Fitting an antibody to a basic, partly oily face of RelE

How can an antibody meet a surface where long, positively charged arginines and lysines lie beside greasy side chains and exposed backbone? Burying a charge without a partner is costly, as is leaving a gap over a nonpolar patch. This is the problem posed by the addiction module toxin RelE from the Parcubacteria group. Every structure and outcome here is computed rather than measured.

Target: MEIVFSNARAQKFFENIDKHIRPRVVRGLELLERYGNALGMPHSKALGGGLFELRIIGITHIRFVYAFSRNRIFILHIFHKKTVRIAQHDIAYARAQFKAWRRGIA

Starting antibody Fv: VH: EVQLVESGAEVKKPGSSVKVSCKASGGSFSNGAYTWVRQAPGQGLEWVGGFIPIAVLANYAQKFQGRVTITADESTSTAYMELTSLTSEDTAVYYCARSELPFGGWFDPWGQGTLVTVSS VL: DIQLTQSPSSLSASVGDRVTITCQASQDILDSLNWYQQKPGKAPNLLIYDADELHTGVPSRFRGSGSGTDFTFTISSLQPEDIATYYCQQYYDTPPTFGQGTRLEIK

Predicted complex (target, then binder):
Amino acid sequence: MEIVFSNARAQKFFENIDKHIRPRVVRGLELLERYGNALGMPHSKALGGGLFELRIIGITHIRFVYAFSRNRIFILHIFHKKTVRIAQHDIAYARAQFKAWRRGIA
Amino acid sequence: EVQLVESGAEVKKPGSSVKVSCKASGGSFSNGAYTWVRQAPGQGLEWVGGFIPIAVLANYAQKFQGRVTITADESTSTAYMELTSLTSEDTAVYYCARSELPFGGWFDPWGQGTLVTVSS
Amino acid sequence: DIQLTQSPSSLSASVGDRVTITCQASQDILDSLNWYQQKPGKAPNLLIYDADELHTGVPSRFRGSGSGTDFTFTISSLQPEDIATYYCQQYYDTPPTFGQGTRLEIK
Repeated sequence: MEIVFSNARAQKFFENIDKHIRPRVVRGLELLERYGNALGMPHSKALGGGLFELRIIGITHIRFVYAFSRNRIFILHIFHKKTVRIAQHDIAYARAQFKAWRRGIA
Repeated sequence: EVQLVESGAEVKKPGSSVKVSCKASGGSFSNGAYTWVRQAPGQGLEWVGGFIPIAVLANYAQKFQGRVTITADESTSTAYMELTSLTSEDTAVYYCARSELPFGGWFDPWGQGTLVTVSS
Repeated sequence: DIQLTQSPSSLSASVGDRVTITCQASQDILDSLNWYQQKPGKAPNLLIYDADELHTGVPSRFRGSGSGTDFTFTISSLQPEDIATYYCQQYYDTPPTFGQGTRLEIK
């Protein structure tokens, strides 16, 4: 299943990920691409409303929020997980990106 | 635009099985996700389960786990729902629909519904 | 499973009336809620998605609002063709679930 970055902010974040952690990030994305909807805990957690959190083994400070649409995996948001409050804002941002995308296909 | 056409009404005896078809036309079947929703006479709507053709992945409501199987044939753009060990409580109209998300989102379009009557 | 409770279960109104139906979720579902119209003998038809987004081709007299646990569906001026049963549906969590329905009749 193909992975697509839904917006330039997510794409830029991915391109600038620290080279020391990049191999593990790439491995996490490969698991997501390979297993798609079948990917579950500990690598994926449902966030509700069609949103999922990708967790990279050995990396606790970066999170991907993604969704499935039209046989593709859309990376909606990538962020640094520092506090619970930032996580809530990050979920809201990802939700907004997802809704904007869905309006374009509705 | 996608249209969904279901198989015709069926009358079944308790303990038997039923297989309802849902043929998609006017769009891409493989890009979709599909769902089955049933409605008993005079009652509300109940999600039965869904299917993702490209992932070959089904998910079912717990109430139906072990009795329902949802499959598809991409070459004919047709989804199938089979329900086994029927009882009178399974009497309902069975709708297929395209789901916007795997196992969720909004449902649009809907098939016309297939009435399944289970009686002795 | 997330339970949705609609109010009222049925109502009668006159052509031109403003009609309001509510849907209450058993937990916070953000805005992951849709509204459907079902006419007798027909399949449901999507009216509103994501609490307040009007589906393509749906008349502007239909409106949705709310988030969290409390949602409202409004018909600003009831038309004869709006006789139907209306359902809310959540997709915050699997399985997606429906409200019990609200039957709308013309006086």

Numbering runs sequentially along each chain. Each design modifies the working design, the best so far, which is initially the starting antibody.

Is the interaction likely to be reinforced by tyrosine in place of both heavy-chain Leu57 and light-chain Asp50?

Prediction: No, likely badly undermined. Heavy-chain Leu57 rests against target Asn37, and light-chain Asp50 forms salt bridges with target Arg95 and Arg102. The variant has no reliable modelled pose. Removing a negative charge beside these arginines is a plausible cause, though the substitutions are not separated.

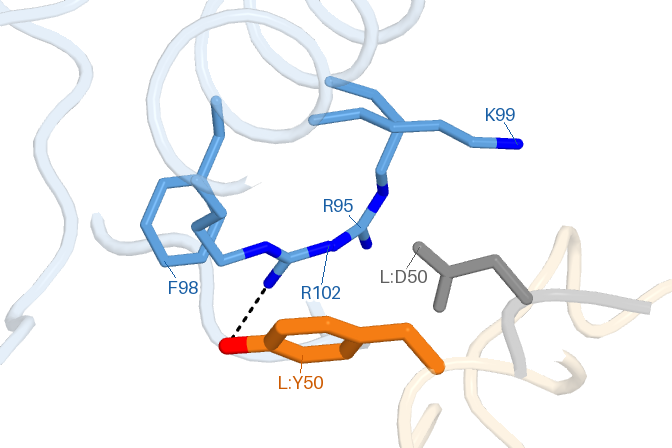
Tyrosine in place of light-chain Asp50 near target Arg95 and Arg102, with the old side chain gray, the new one orange and target residues blue. Here and below, any dashes link polar atoms that lie close in one sampled model; the text follows the consensus of the predictions, so the two can differ.

Does binding improve with aspartate in place of heavy-chain Asn31 and tryptophan in place of light-chain Leu30?

Prediction: Yes, it improves. The aspartate keeps the asparagine's hydrogen bond to target Asn71. Where the leucine has no steady contact, tryptophan reaches target Ile91 and Arg95. Its broad ring suits both a hydrocarbon and an arginine, while the added acid suits a basic target, so either could help. Both are carried forward.

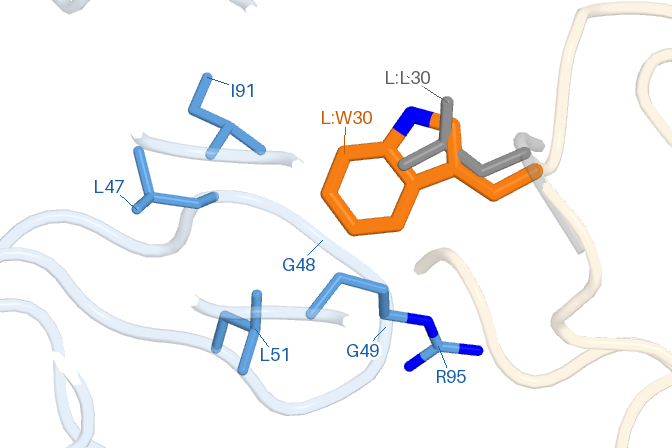
Tryptophan in place of light-chain Leu30, with target Leu51, Ile91 and Arg95.

Are proline in place of heavy-chain Glu100, serine in place of light-chain Thr56 and lysine in place of light-chain Tyr91 likely to make the antibody stickier?

Prediction: No, likely far less sticky. The glutamate pairs with target Arg102, the threonine hydrogen-bonds to the backbone of target Ala106, and the tyrosine covers target Gly49 and hydrogen-bonds to Arg102. No dependable pose emerges. Losing an acid and adding a base near the same arginine may be jointly responsible.

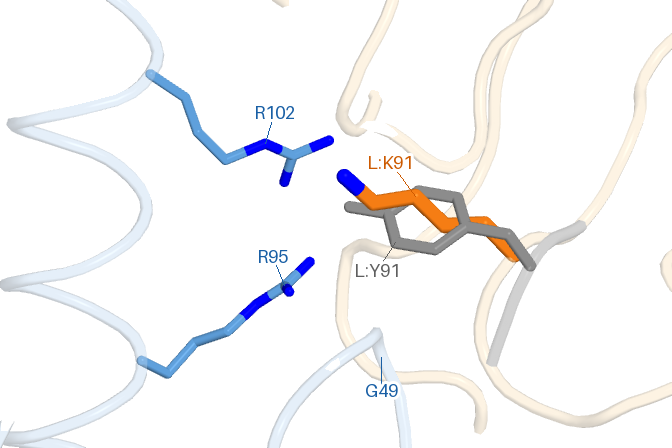
Lysine in place of light-chain Tyr91, overlaid on the earlier pose with target Gly49, Arg95 and Arg102.

Does methionine in place of light-chain Tyr92 undermine what the working design does well?

Prediction: No, it builds on it. Both residues lie against target Gly48 and make a backbone-to-backbone hydrogen bond with Gly49. Elsewhere, heavy-chain Ala55 gains contact with target Asn37. The unchanged local contacts do not explain the gain. Methionine joins the working design.

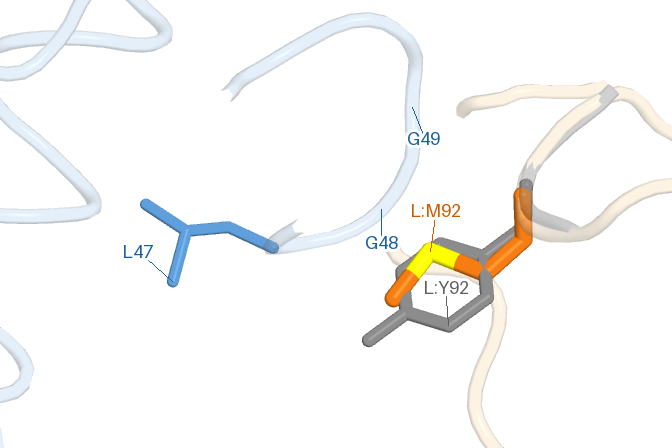
Methionine in place of light-chain Tyr92, with target Leu47, Gly48 and Gly49.

In which direction do lysine in place of heavy-chain Ile54 and histidine in place of light-chain Tyr91 push binding?

Prediction: Sharply downward. The isoleucine touches target Asn71, and the tyrosine now hydrogen-bonds to both target Arg95 and Arg102. The variant cannot be placed with confidence. The shorter histidine may miss those arginines, and lysine adds positive charge against a basic protein.

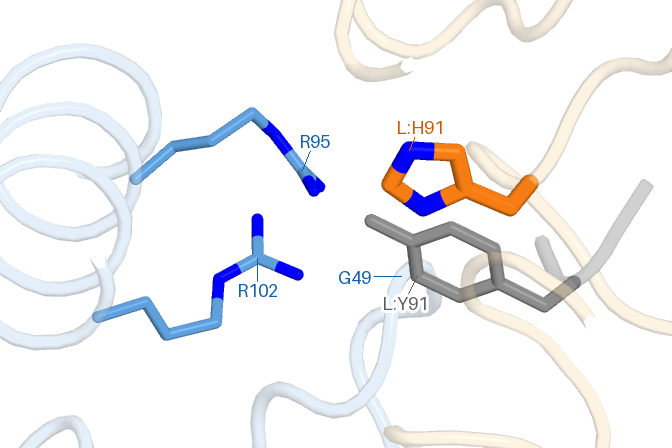
Histidine in place of light-chain Tyr91, with target Gly49, Arg95 and Arg102.

With glycine in place of heavy-chain Ala58 and histidine in place of light-chain Tyr91, does the antibody bind more tightly?

Prediction: No, much less tightly. Again the pose is uncertain. Since the alanine has no steady target contact, suspicion falls on losing the tyrosine's hydrogen bonds in this setting, although glycine could also loosen the heavy-chain CDR-H2 loop.

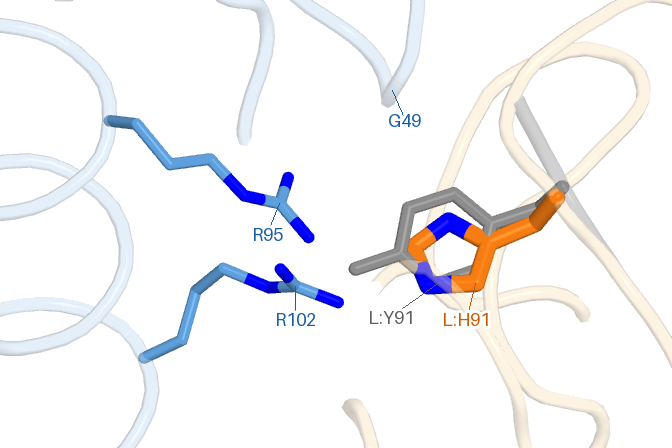
Histidine in place of light-chain Tyr91, overlaid on the earlier pose with target Gly49, Arg95 and Arg102.

Is the interaction likely to be reinforced by lysine in place of heavy-chain Ile54 and glycine in place of heavy-chain Leu57?

Prediction: No, likely left about as is. Lysine touches target Asn71 as isoleucine does, while glycine gives up the leucine's contact with target Asn37. Heavy-chain Asp31 and Ala55 also lose their holds on those asparagines. These contacts seem dispensable, and the tolerated lysine points further toward histidine in the earlier pairing. The working design stands.

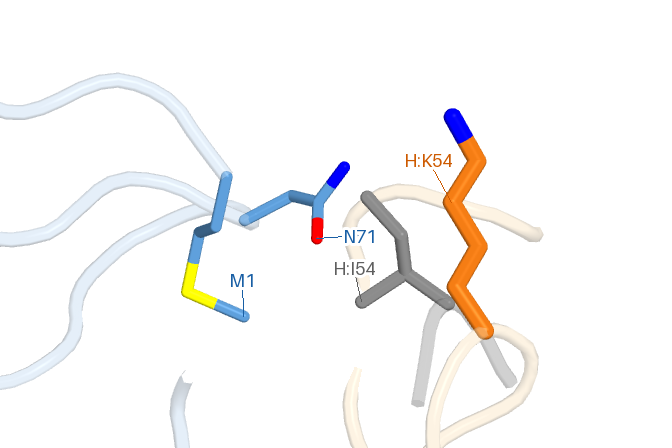
Lysine in place of heavy-chain Ile54, with target Met1 and Asn71.

Does binding improve with asparagine in place of heavy-chain Leu101?

Prediction: No, it declines steeply. Leucine, in CDR-H3, sits against target Phe98, whereas asparagine only grazes Phe68. Neighbouring heavy-chain Pro102 loses target Phe68, and a new contact between heavy-chain Phe103 and target Asn37 does not compensate. The amide apparently gives up nonpolar contact without finding a strong polar partner.

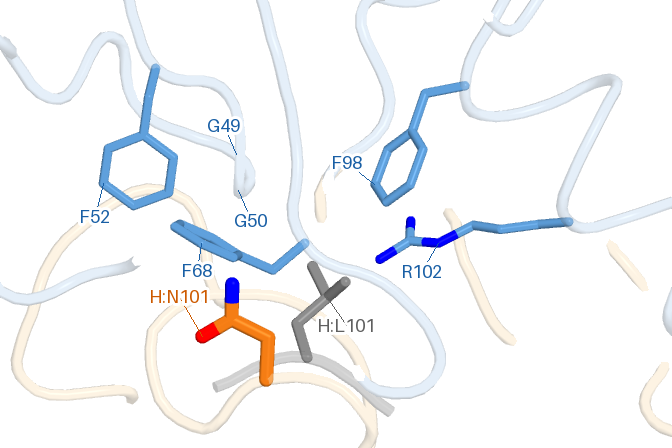
Asparagine in place of heavy-chain Leu101, with target Phe68, Phe98 and Arg102.

Are proline in place of heavy-chain Phe51, glycine in place of heavy-chain Leu57 and histidine in place of light-chain Tyr91 likely to make the antibody stickier?

Prediction: Yes, likely stickier. Neither phenylalanine nor proline touches the target steadily, glycine drops the contact with target Asn37, and histidine merely brushes target Gly49 and Gly50, without the tyrosine's hydrogen bonds. But the pose shifts. Heavy-chain Ile52 and Ile54 leave their old partners, heavy-chain Pro53 settles against target Asn37 and Phe52, and heavy-chain Asp31 moves from target Asn71 to Arg70.

Proline and glycine may reshape CDR-H2, allowing a fit that no longer needs the tyrosine. No single substitution can take the credit, and all three are carried forward.

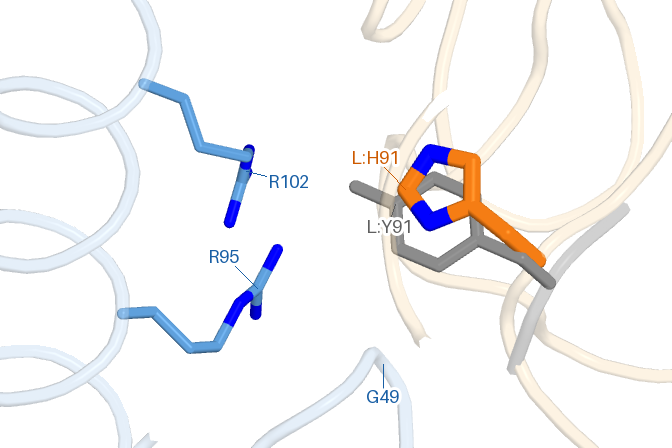
Histidine in place of light-chain Tyr91, with target Gly49, Arg95 and Arg102.

Does leucine in place of heavy-chain Gly104 undermine the working design?

Prediction: Yes, severely. Glycine lies lightly against target Gly49, Gly50, Phe98 and Arg102, while leucine keeps only a faint touch on Gly50. Light-chain Trp30 gains target Gly49, to no avail. There may be too little room for a side chain, or the loop may need glycine's backbone freedom.

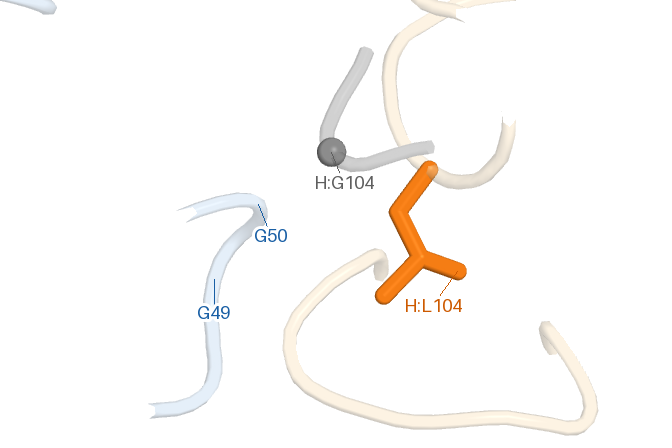
Leucine in place of heavy-chain Gly104, with target Gly49 and Gly50.

In which direction is binding pushed by serine in place of heavy-chain Leu101, glutamine in place of heavy-chain Gly104 and isoleucine in place of light-chain Trp30?

Prediction: Far downward. In the working design, the leucine nestles among target Ser69, Phe98, Arg102 and Ile105, and the tryptophan spans target Gly48, Leu51, Ile91 and Arg95. No trustworthy pose remains. Shrinking both side chains while enlarging the glycine offers several possible causes.

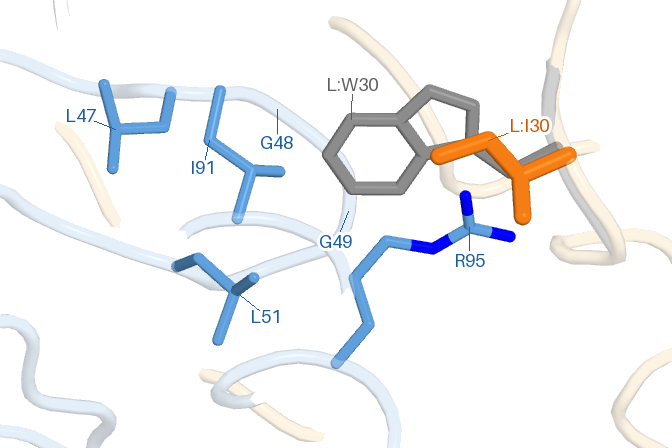
Isoleucine in place of light-chain Trp30, overlaid on the earlier pose with target Gly48, Leu51, Ile91 and Arg95.

Does the antibody bind more tightly with methionine in place of Pro53, leucine in place of Ile54 and aspartate in place of Gly104, all heavy-chain positions?

Prediction: No, far less tightly. The proline fits against target Asn37, Phe52 and Phe68. The isoleucine contacts target Ala38 and Leu39, and its backbone hydrogen-bonds to that of Asn37. The variant's placement is unresolved. Losing proline's rigidity could matter, but replacing the glycine might alone suffice.

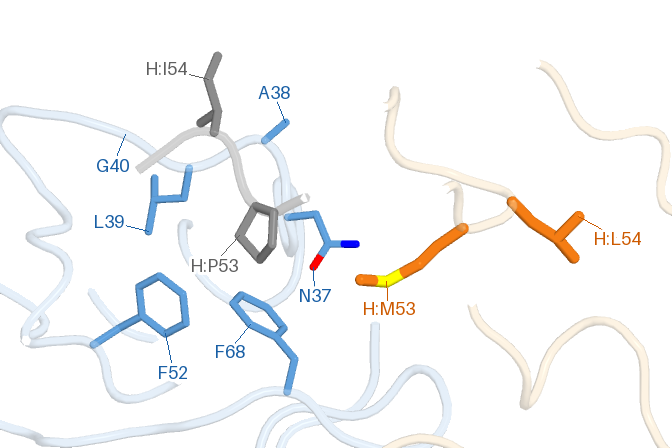
Methionine in place of heavy-chain Pro53 and leucine in place of heavy-chain Ile54, overlaid on the earlier pose with target Asn37, Leu39, Phe52 and Phe68.

Is the interaction likely to be reinforced by valine in place of heavy-chain Ala55, threonine in place of heavy-chain Glu100 and tyrosine in place of light-chain Asp52?

Prediction: No, likely greatly undermined. The alanine tucks against target Ser44 and Phe52, the glutamate now holds target Arg70 through a salt bridge and a backbone hydrogen bond, and the aspartate pairs with target Lys99. No reliable pose is found. Lost charge pairing, crowding by valine, or both may be responsible.

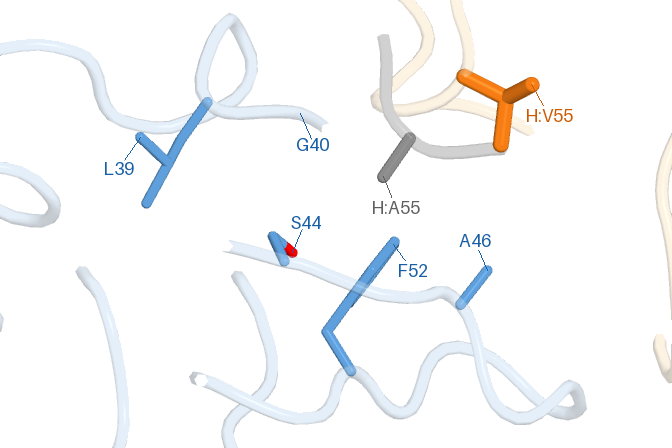
Valine in place of heavy-chain Ala55, with target Ser44, Ala46 and Phe52.

Does binding improve with glycine in place of heavy-chain Asp31 and asparagine in place of heavy-chain Leu101?

Prediction: No, it declines markedly. Glycine loses the aspartate's contact with target Arg70, and asparagine trades the leucine's niche for target Phe68. Heavy-chain Glu100 swaps its salt bridge with target Arg70 for contacts with Ser69 and Arg102, while heavy-chain Arg98 approaches the like-charged target Arg70. The asparagine's earlier result makes it a suspect.

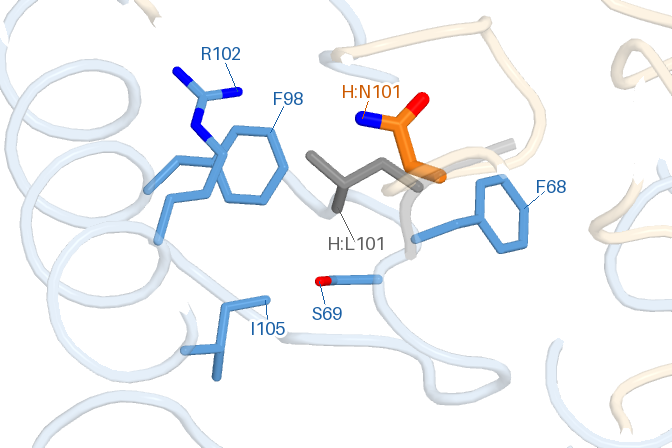
Asparagine in place of heavy-chain Leu101, with target Phe68, Phe98, Arg102 and Ile105.

Is serine in place of heavy-chain Leu101, on its own, likely to make the antibody stickier?

Prediction: No, likely much less sticky. Serine also exchanges the niche for target Phe68. Heavy-chain Pro53 loses target Phe52 and Phe68, and heavy-chain Arg98 again nears target Arg70. A small neutral side chain seems unable to hold the surrounding loops in position.

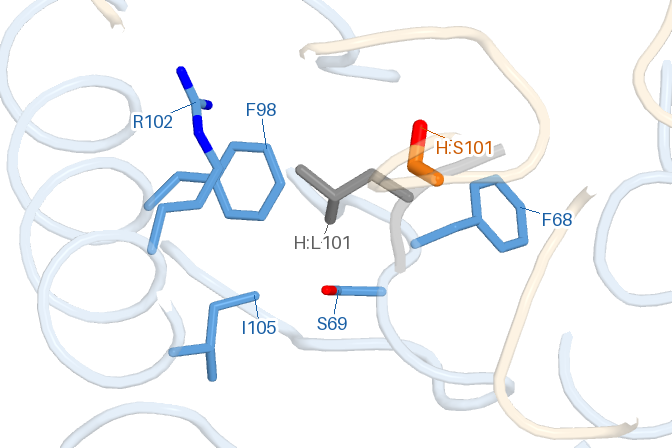
Serine in place of heavy-chain Leu101, with target Phe68, Phe98, Arg102 and Ile105.

Does aspartate in place of heavy-chain Leu101 undermine the working design?

Prediction: No, it keeps pace. Instead of the leucine's nonpolar contacts, aspartate makes a hydrogen bond to target Ser69 and a salt bridge with Arg102. Heavy-chain Glu100 gains target Ile105, and light-chain Thr56 hydrogen-bonds to the backbone of target Ala106. As the similarly shaped asparagine fares poorly, charge probably supplies the compensation. With no clear gain, leucine stays.

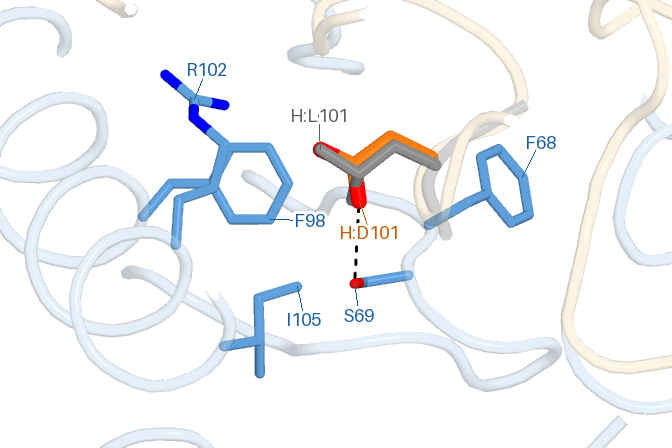
Aspartate in place of heavy-chain Leu101, with target Ser69, Phe98 and Arg102.

In which direction does phenylalanine in place of light-chain Met92 push binding?

Prediction: Nowhere; it stays about level. The contact with target Gly48 and the backbone hydrogen bond to Gly49 persist, as backbone bonding needs no particular side chain. An aromatic ring is evidently acceptable in this pose, so methionine's earlier advantage over tyrosine remains unexplained. Methionine stays.

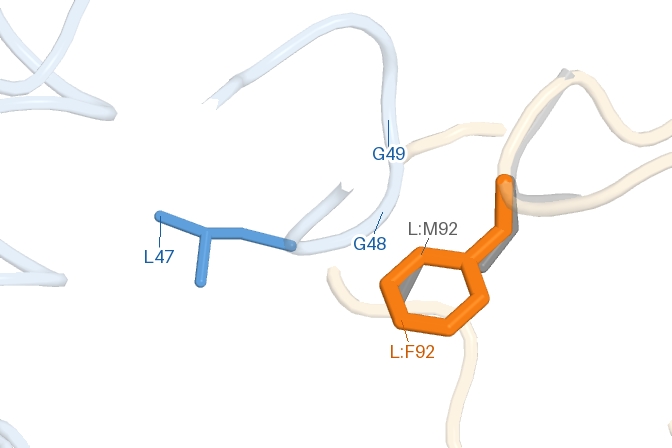
Phenylalanine in place of light-chain Met92, with target Leu47, Gly48 and Gly49.

With alanine in place of heavy-chain Pro102, does the antibody bind more tightly?

Prediction: No, much less tightly. Proline presses against target Phe68, which alanine hardly reaches. Heavy-chain Asp31 and Glu100 also lose contacts with target Arg70, including the glutamate's backbone hydrogen bond. The ring probably both covers the aromatic surface and braces CDR-H3.

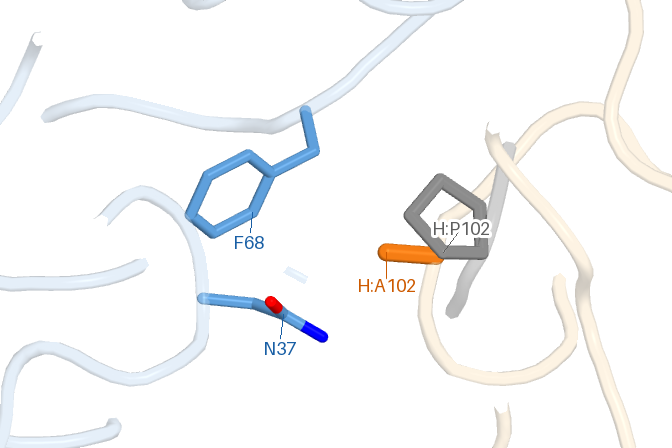
Alanine in place of heavy-chain Pro102, with target Asn37 and Phe68.

The best design overall carries heavy-chain Asp31, Pro51 and Gly57 with light-chain Trp30, His91 and Met92. It is predicted to bind far better than the starting antibody, with a confidently modelled interface.

Final antibody Fv: VH: EVQLVESGAEVKKPGSSVKVSCKASGGSFSDGAYTWVRQAPGQGLEWVGGPIPIAVGANYAQKFQGRVTITADESTSTAYMELTSLTSEDTAVYYCARSELPFGGWFDPWGQGTLVTVSS VL: DIQLTQSPSSLSASVGDRVTITCQASQDIWDSLNWYQQKPGKAPNLLIYDADELHTGVPSRFRGSGSGTDFTFTISSLQPEDIATYYCQQHMDTPPTFGQGTRLEIK

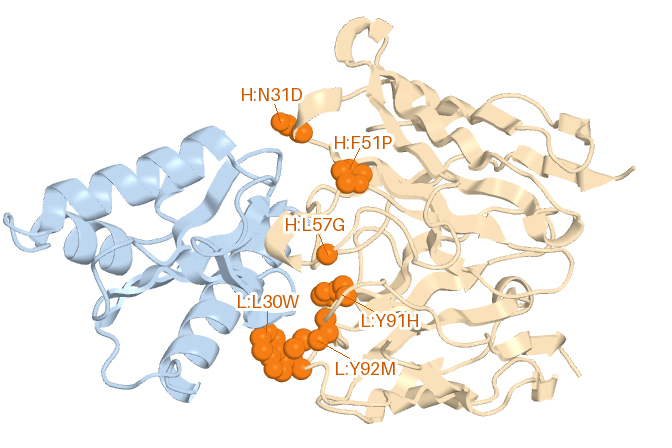
The whole final complex, with the target pale blue, the antibody pale orange and side chains that differ from the start as orange spheres.

What, then, does this target want? The predictions favor acids facing its positive charges: light-chain Asp31, Asp50, Asp52 and Glu53 along the helix bearing target Arg95, Lys99, Arg102 and Arg103, and heavy-chain Glu100 at target Arg70. They also favor close nonpolar contact from light-chain Trp30 over target Leu51 and Ile91, and from heavy-chain Pro53 through Val56 across target Asn37 to Leu39 and Phe52. Most of this evidence comes from contacts and combined substitutions.

Single substitutions give firmer guidance. Heavy-chain position 101 suits leucine against target Phe98 or aspartate paired with target Arg102, position 102 favors proline against target Phe68, and position 104 favors glycine. Light-chain position 92 accepts methionine or phenylalanine, with its backbone bonded to target Gly49.

The predictions argue against stripping away paired acids, putting small neutral polar residues at heavy-chain 101, or adding bulk at heavy-chain 104. Histidine at light-chain 91 is favored only alongside heavy-chain Pro51 and Gly57, so a substitution needs judging in the pose its companions create.